Scientist: The target is a DUF2442 domain-containing protein from Chromatiaceae: MDWDVKEAHVLEHGCIYVKFADGLEGKVRFQPTAYRGVFAKLRDPAEFNKLMVNGYFVTWPGELDLAPDAMHEQIEQSGEWIIH

The starting antibody Fv, numbered sequentially along each chain, is: VH: EVQLQESGPSLVKPSQTLSLTCSVTGDFSRAPRLSWIRKFPGNKLEYMGYINSRGNTHYHPSLKSRISITRDTSKNQYYLQLNSVTTEDTATYYCASRGLSVWGAGTTVTVSS VL: DIVLTQSPATLSVTPGDSVSLSCRASQSISNNLHWYQQKSHESPRLLIKYASETLSGIPSRFSGSGSGTDFTLSINSVETEDFGMYFCQQRLISLRTFGGGTKLEIK

Colleague: All structures and binding outcomes here are computed predictions, not measurements.

Scientist: The first step pairs heavy-chain H58->Y in CDR-H2 with light-chain R91->N in CDR-L3. H58 contacts target F57 and hydrogen-bonds to D65, while R91 forms a salt bridge with target D69. Is the target held more firmly?

Colleague: Yes, more firmly in the prediction, so both carry forward. Y58 only grazes target F57 and D65, and N91 skims A67, D69 and A70. These lighter contacts don't explain the gain.

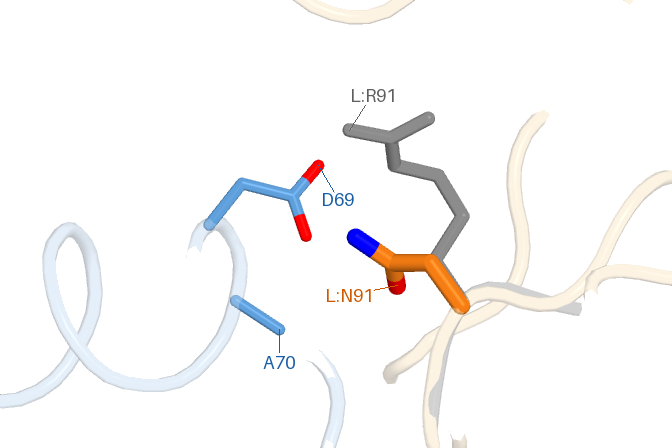
Light-chain R91->N near target D69 and A70, with the old side chain gray, the new one orange and target residues blue. Dashes in these pictures mark polar contacts in a single prediction; the text goes by what most predictions agree on, which may be fewer bonds.

Scientist: Light-chain Y50, in CDR-L2, lies against target E73 and hydrogen-bonds to it. Does Y50->H weaken the interaction?

Colleague: Yes, the modelled interaction weakens, so tyrosine stays. Histidine keeps both kinds of contact, leaving the cause unclear, though its smaller ring may fit less well.

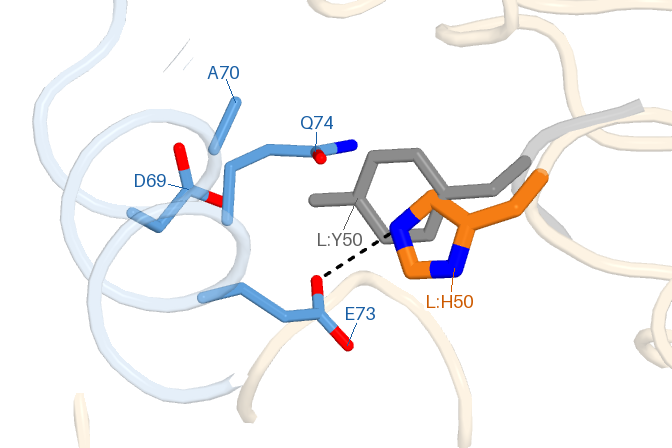
Light-chain Y50->H with target D69, A70, E73 and Q74.

Scientist: Light-chain S94, in CDR-L3, touches target D65 and hydrogen-bonds to the backbones of D65 and L66. Does S94->T gain or lose affinity?

Colleague: It gains predicted affinity and joins the running best. Threonine still bonds to both target residues and now meets P68. Its extra methyl probably fills a little space while the hydroxyl keeps its role.

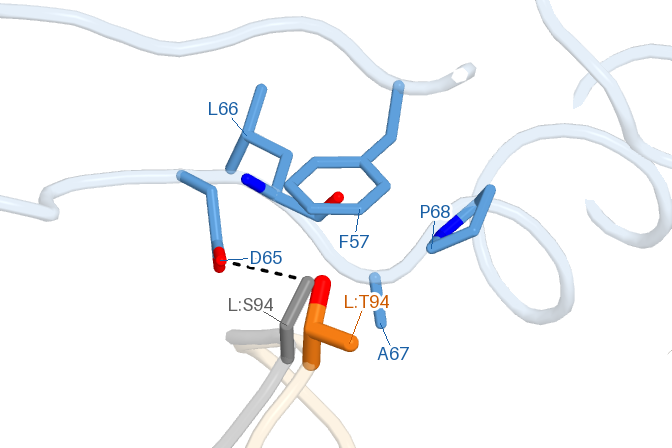
Light-chain S94->T with target F57, D65, L66, A67 and P68.

Scientist: Light-chain N91 sits lightly against target A67, D69 and A70. Characterise the outcome of N91->T.

Colleague: Predicted binding is severely impaired, so N91 remains. Threonine skims the same residues, but light-chain T94 loses target P68, heavy-chain N56 loses its bond to target D4, and light-chain E53 nears the like-charged target E73. Branching close to the backbone may disturb the loop and shift the pose.

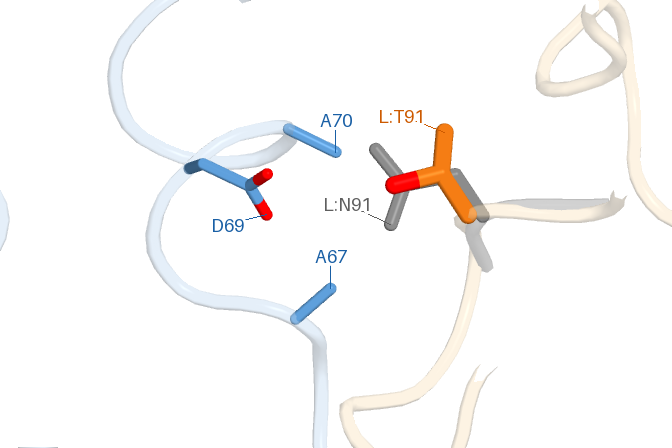
Light-chain N91->T with target A67, D69 and A70.

Scientist: Light-chain S30, in CDR-L1, touches target H84 and bonds to its backbone, while light-chain Y50 holds target E73. Claim: S30->H with Y50->D makes a better binder. Agree or disagree?

Colleague: Disagree; it is predicted to bind far worse, and both are dropped. H30 hardly reaches target H84, and D50 puts a negative charge beside E73. Repulsion is a plausible cause, though either replacement could contribute.

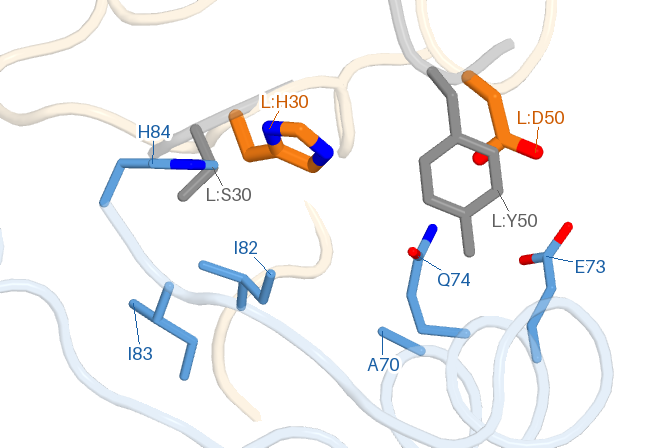
Light-chain S30->H and Y50->D with target A70, E73, Q74, I82, I83 and H84.

Scientist: Heavy-chain R54, in CDR-H2, forms salt bridges with target D2 and D4, and light-chain I93, in CDR-L3, rests on target F39. I'm curious whether R54->F with I93->S holds the target more firmly.

Colleague: No, far less firmly in the prediction, so neither is kept. The complex has no reliable placement from which to read contacts. Removing a charge near acids and a hydrophobic group near a ring could each be costly.

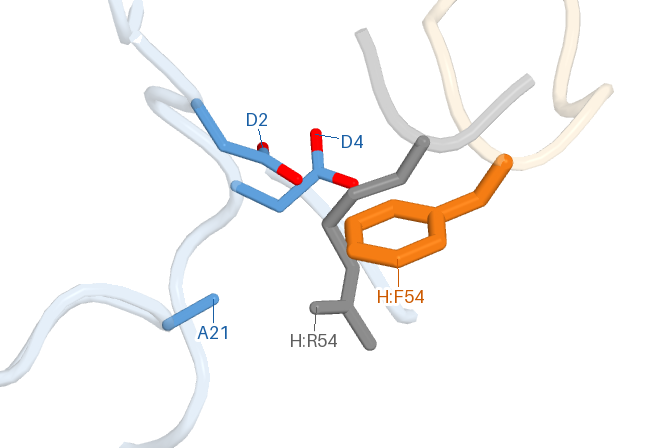
Heavy-chain R54->F with target D2, D4 and A21.

Scientist: Now heavy-chain R54->F comes with light-chain I93->L and T94->W. R54 and I93 start with those same partners, and T94 contacts target D65, L66 and P68. Does this weaken the interaction?

Colleague: Yes, the computed interaction weakens greatly, and the set is discarded. F54 touches target D4 without a salt bridge, and L93 keeps F39. W94 reaches target F57 and still bonds to D65, but loses L66 and P68. Tryptophan may be too bulky here, though it isn't tested alone.

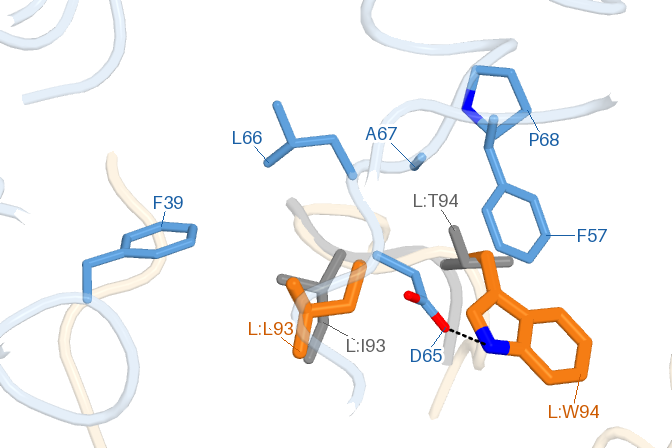
Light-chain T94->W and I93->L with target F39, F57, D65, L66, A67 and P68.

Scientist: Next are heavy-chain R33->L in CDR-H1 and light-chain I93->L and R96->Y in CDR-L3. Both arginines form salt bridges with target D69, R33 also touches W3, and I93 meets F39. Is affinity gained or lost?

Colleague: Predicted affinity rises, and all three enter the running best. The leucines keep target W3 and F39, while Y96 lies against D69 and hydrogen-bonds to it. Heavy-chain R98 now contacts target W3 and takes over the D69 salt bridge. Relief of crowded positive charge may help, but no single replacement can be credited.

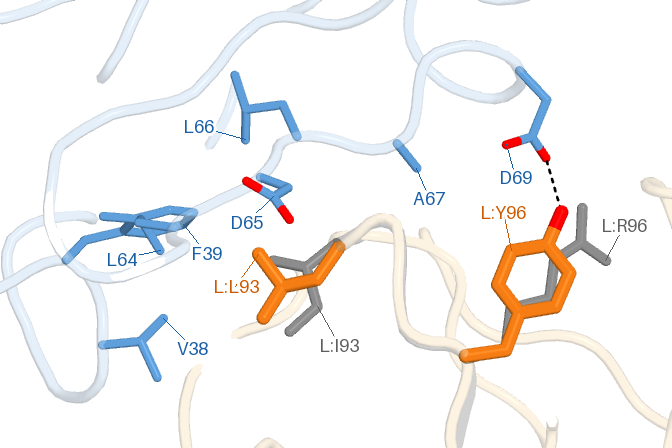
Light-chain I93->L and R96->Y with target V38, F39, L64, D65, L66, A67 and D69.

Scientist: Heavy-chain Y58 rests on target F57, and light-chain S30 bonds to the backbone of target H84. How would you characterise Y58->W with S30->Q?

Colleague: Predicted binding is essentially unchanged, so the running best stands. W58 adds a bond to target D65, and Q30 trades its bond for packing against I83 and H84. Elsewhere, heavy-chain R98 and light-chain Y50 lose their bonds to target D69 and E73, so gains and losses may cancel.

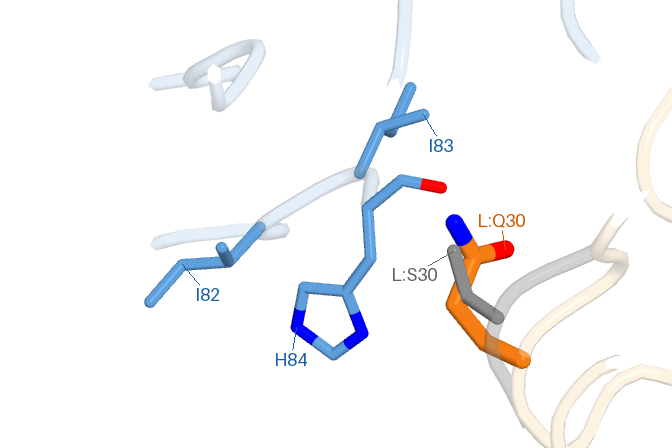
Light-chain S30->Q with target I82, I83 and H84.

Scientist: Claim: heavy-chain Y58->N, at that same contact with target F57, makes a better binder. Do you agree?

Colleague: I disagree; it binds worse in the prediction, so Y58 stays. Asparagine still touches target F57, but a small amide probably covers that ring less well than an aromatic side chain does.

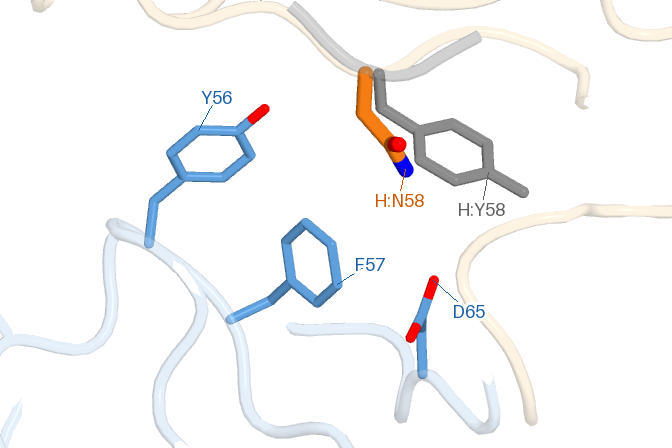
Heavy-chain Y58->N with target Y56, F57 and D65.

Scientist: Light-chain Y96 contacts target D69 and hydrogen-bonds to it. Does Y96->F leave the target bound more firmly?

Colleague: No, about as firmly in the prediction, and tyrosine is retained. Phenylalanine only brushes target D69, and light-chain N91 also loses its bond there, while heavy-chain S53 gains one to target D2. The hydroxyl seems dispensable.

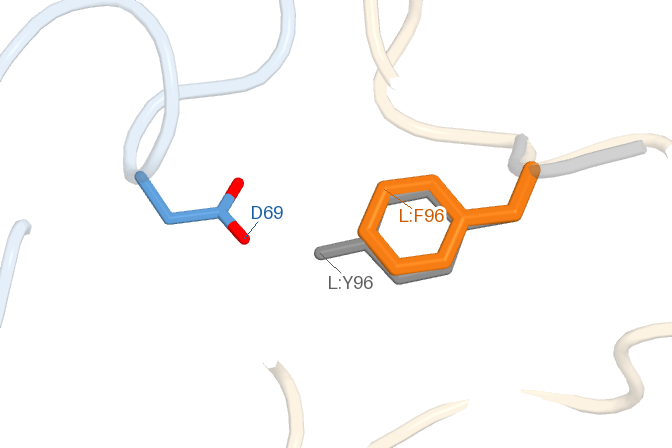
Light-chain Y96->F with target D69.

Scientist: Heavy-chain R98, in CDR-H3, touches target W3 and pairs with D69. Light-chain T94 bonds to the backbones of target D65 and L66. Do R98->K and T94->S together weaken the interaction?

Colleague: No, the modelled interaction is essentially unaffected, and neither is adopted. K98 keeps target W3 but loses the salt bridge, and S94 preserves both bonds. Threonine's earlier advantage may depend on its surroundings, or be masked by the other replacement.

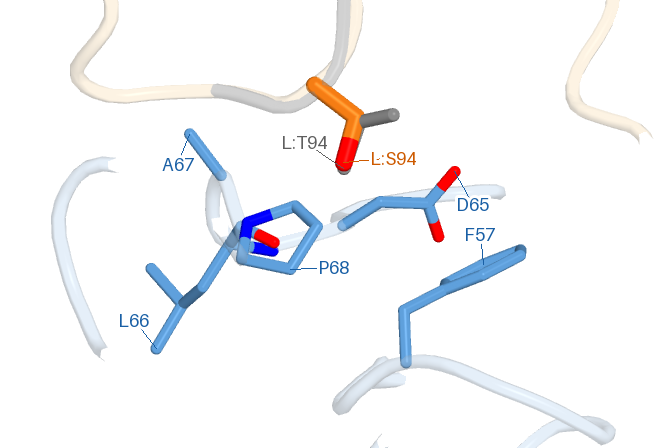
Light-chain T94->S with target F57, D65, L66, A67 and P68.

Scientist: In CDR-H2, heavy-chain Y50 grazes target Y56, F57 and P68, and heavy-chain R54 now pairs with target D4. Explain whether Y50->A with R54->K gains or loses affinity.

Colleague: It gains predicted affinity and becomes the running best. A50 is only just within reach of target Y56, K54 has no lasting contact, and heavy-chain R98 lets go of target W3 and D69. However, heavy-chain L33 and Y58 settle against target Y56, and heavy-chain N52 against D4. Removing the ring may allow a closer fit, although the replacements aren't separated.

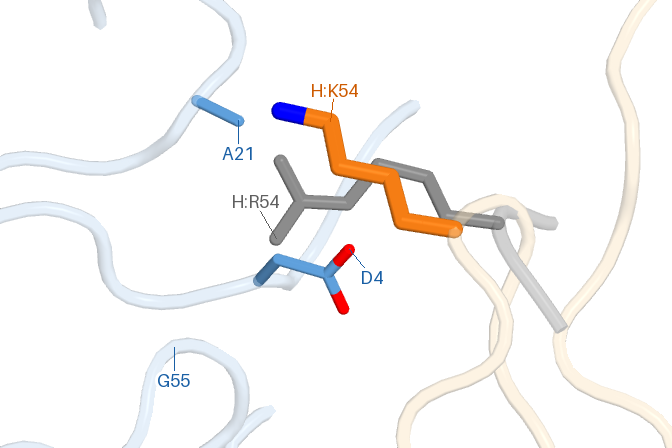
Heavy-chain R54->K with target D4, A21 and G55.

Scientist: Light-chain N32, in CDR-L1, makes only slight contact with target A70 and W81. Characterise the outcome of N32->Y.

Colleague: Predicted binding is heavily impaired, so N32 stays. Tyrosine presses against target A70, Q74 and W81 and bonds to W81. Yet heavy-chain Y58 loses target Y56, and light-chain E53 approaches target E73. The ring may gain local contacts by pushing the wider interface out of place.

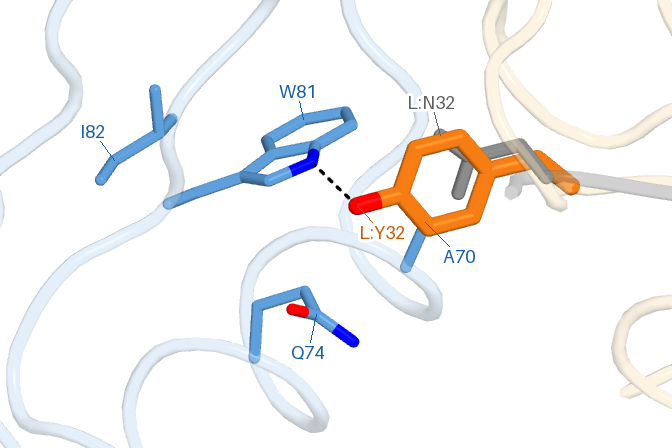
Light-chain N32->Y with target A70, Q74, W81 and I82.

Scientist: Heavy-chain N56, in CDR-H2, lies against target Y56. Claim: N56->F makes a better binder. Agree or disagree?

Colleague: Disagree; the prediction is about equal, and asparagine remains. Phenylalanine spreads over target N54, G55 and Y56, but covering that fairly polar loop apparently adds little.

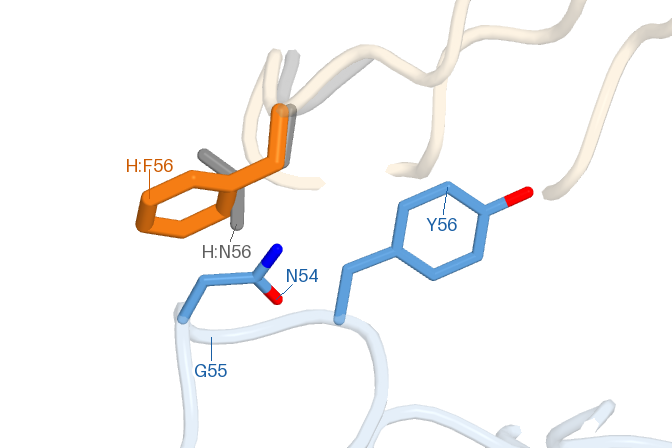
Heavy-chain N56->F with target N54, G55 and Y56.

Scientist: Heavy-chain R30, in CDR-H1, scarcely reaches target M1. I'm curious whether R30->F gives a firmer hold.

Colleague: No, the predicted hold is much the same, so the replacement is left out. Phenylalanine is equally remote from target M1, suggesting a peripheral position.

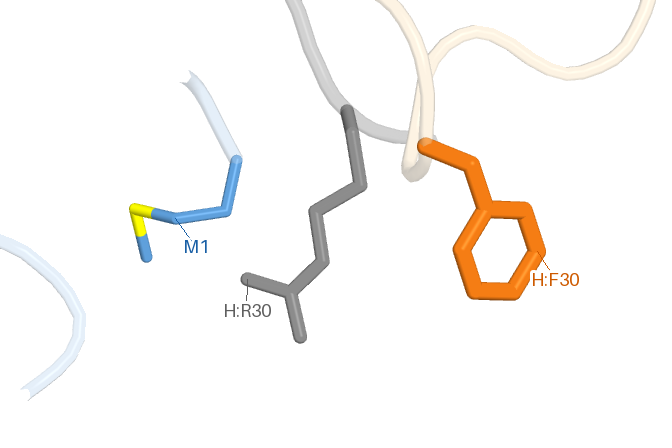
Heavy-chain R30->F near target M1, with the old binder laid onto the new pose.

Scientist: Heavy-chain T57, in CDR-H2, brushes target Y56, and light-chain Y96 bonds to target D69. Does T57->R with Y96->K weaken the interaction?

Colleague: Yes, it weakens in the prediction, and both are dropped. R57 stays marginal, K96 forms a salt bridge with target D69, and light-chain L93 loses target V38. Since phenylalanine is tolerated at light-chain 96, a ring may matter more than charge there, but R57 could share the blame.

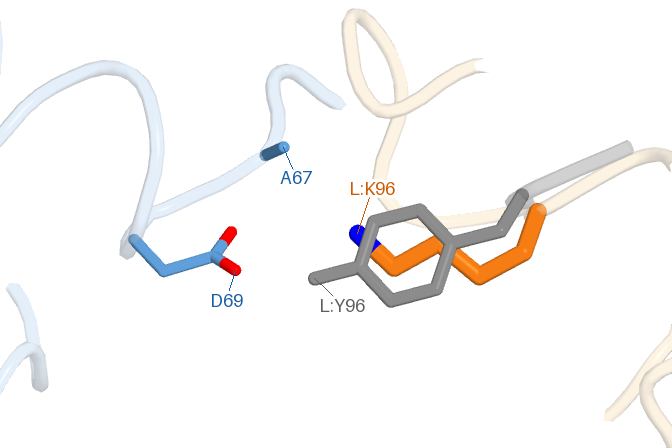
Light-chain Y96->K with target A67 and D69.

Scientist: Consider heavy-chain R30->K, L33->T and Y58->F together. R30 grazes target M1, L33 rests on target Y56, and Y58 contacts Y56 and F57. Is affinity gained or lost?

Colleague: Neither; predicted affinity is conserved, and the running best stands. K30 remains peripheral, T33 hardly meets target Y56, and F58 keeps only F57. New bonds from heavy-chain S53 and R98 to target D2 and M1 may compensate.

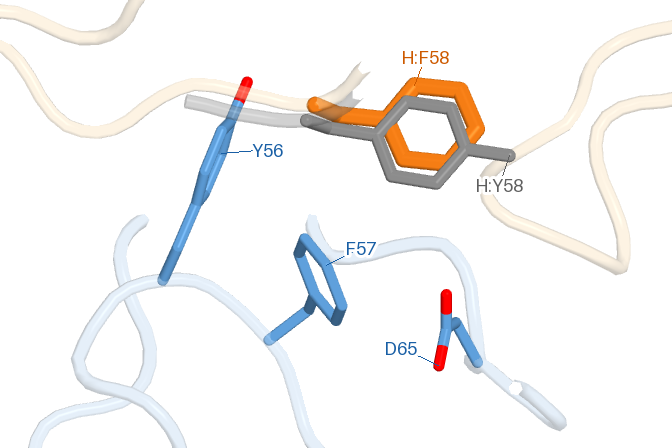
Heavy-chain Y58->F with target Y56, F57 and D65.

Scientist: Which design is best overall?

Colleague: The one from step thirteen, which has a confidently modelled interface and is predicted to bind far better than the start. It carries heavy-chain R33->L, Y50->A, R54->K and H58->Y, with light-chain R91->N, I93->L, S94->T and R96->Y.

Its sequence is: VH: EVQLQESGPSLVKPSQTLSLTCSVTGDFSRAPLLSWIRKFPGNKLEYMGAINSKGNTYYHPSLKSRISITRDTSKNQYYLQLNSVTTEDTATYYCASRGLSVWGAGTTVTVSS VL: DIVLTQSPATLSVTPGDSVSLSCRASQSISNNLHWYQQKSHESPRLLIKYASETLSGIPSRFSGSGSGTDFTLSINSVETEDFGMYFCQQNLLTLYTFGGGTKLEIK

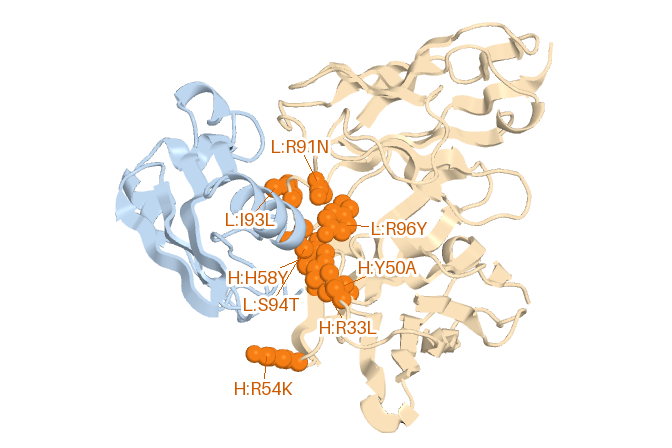
The final complex, with the target pale blue, the binder pale orange and side chains that differ from the start as orange spheres.

Scientist: What does this target want from a binder?

Colleague: The predictions favor an interface centered on CDR-L3. Light-chain L92 and L93 supply hydrophobic side chains for target V38, F39 and W81, while L92 and T94 bond to the target backbone from D65 to A67. A small hydroxyl-bearing residue suits light-chain 94. At target D69, the favored partners are neutral: asparagine at light-chain 91 and an aromatic ring at 96. Tyrosine at light-chain 50 suits target E73.

On the heavy chain, they favor an aromatic residue at 58 against target Y56 and F57, in a design with little bulk at 50. Heavy-chain L33 and N56 also meet target Y56 but tolerate change, while heavy-chain N52 bonds to target D4 and framework K64 pairs with target E63.

They disfavor tyrosine at light-chain 32, threonine at light-chain 91, histidine at light-chain 50 and asparagine at heavy-chain 58. An acid facing target E73, tryptophan at light-chain 94, serine at light-chain 93 and phenylalanine at heavy-chain 54 are suspect too, though seen only in combinations. Extra salt bridges or contacts alone don't reliably improve predicted binding; preserving the fit of the whole interface appears to matter more.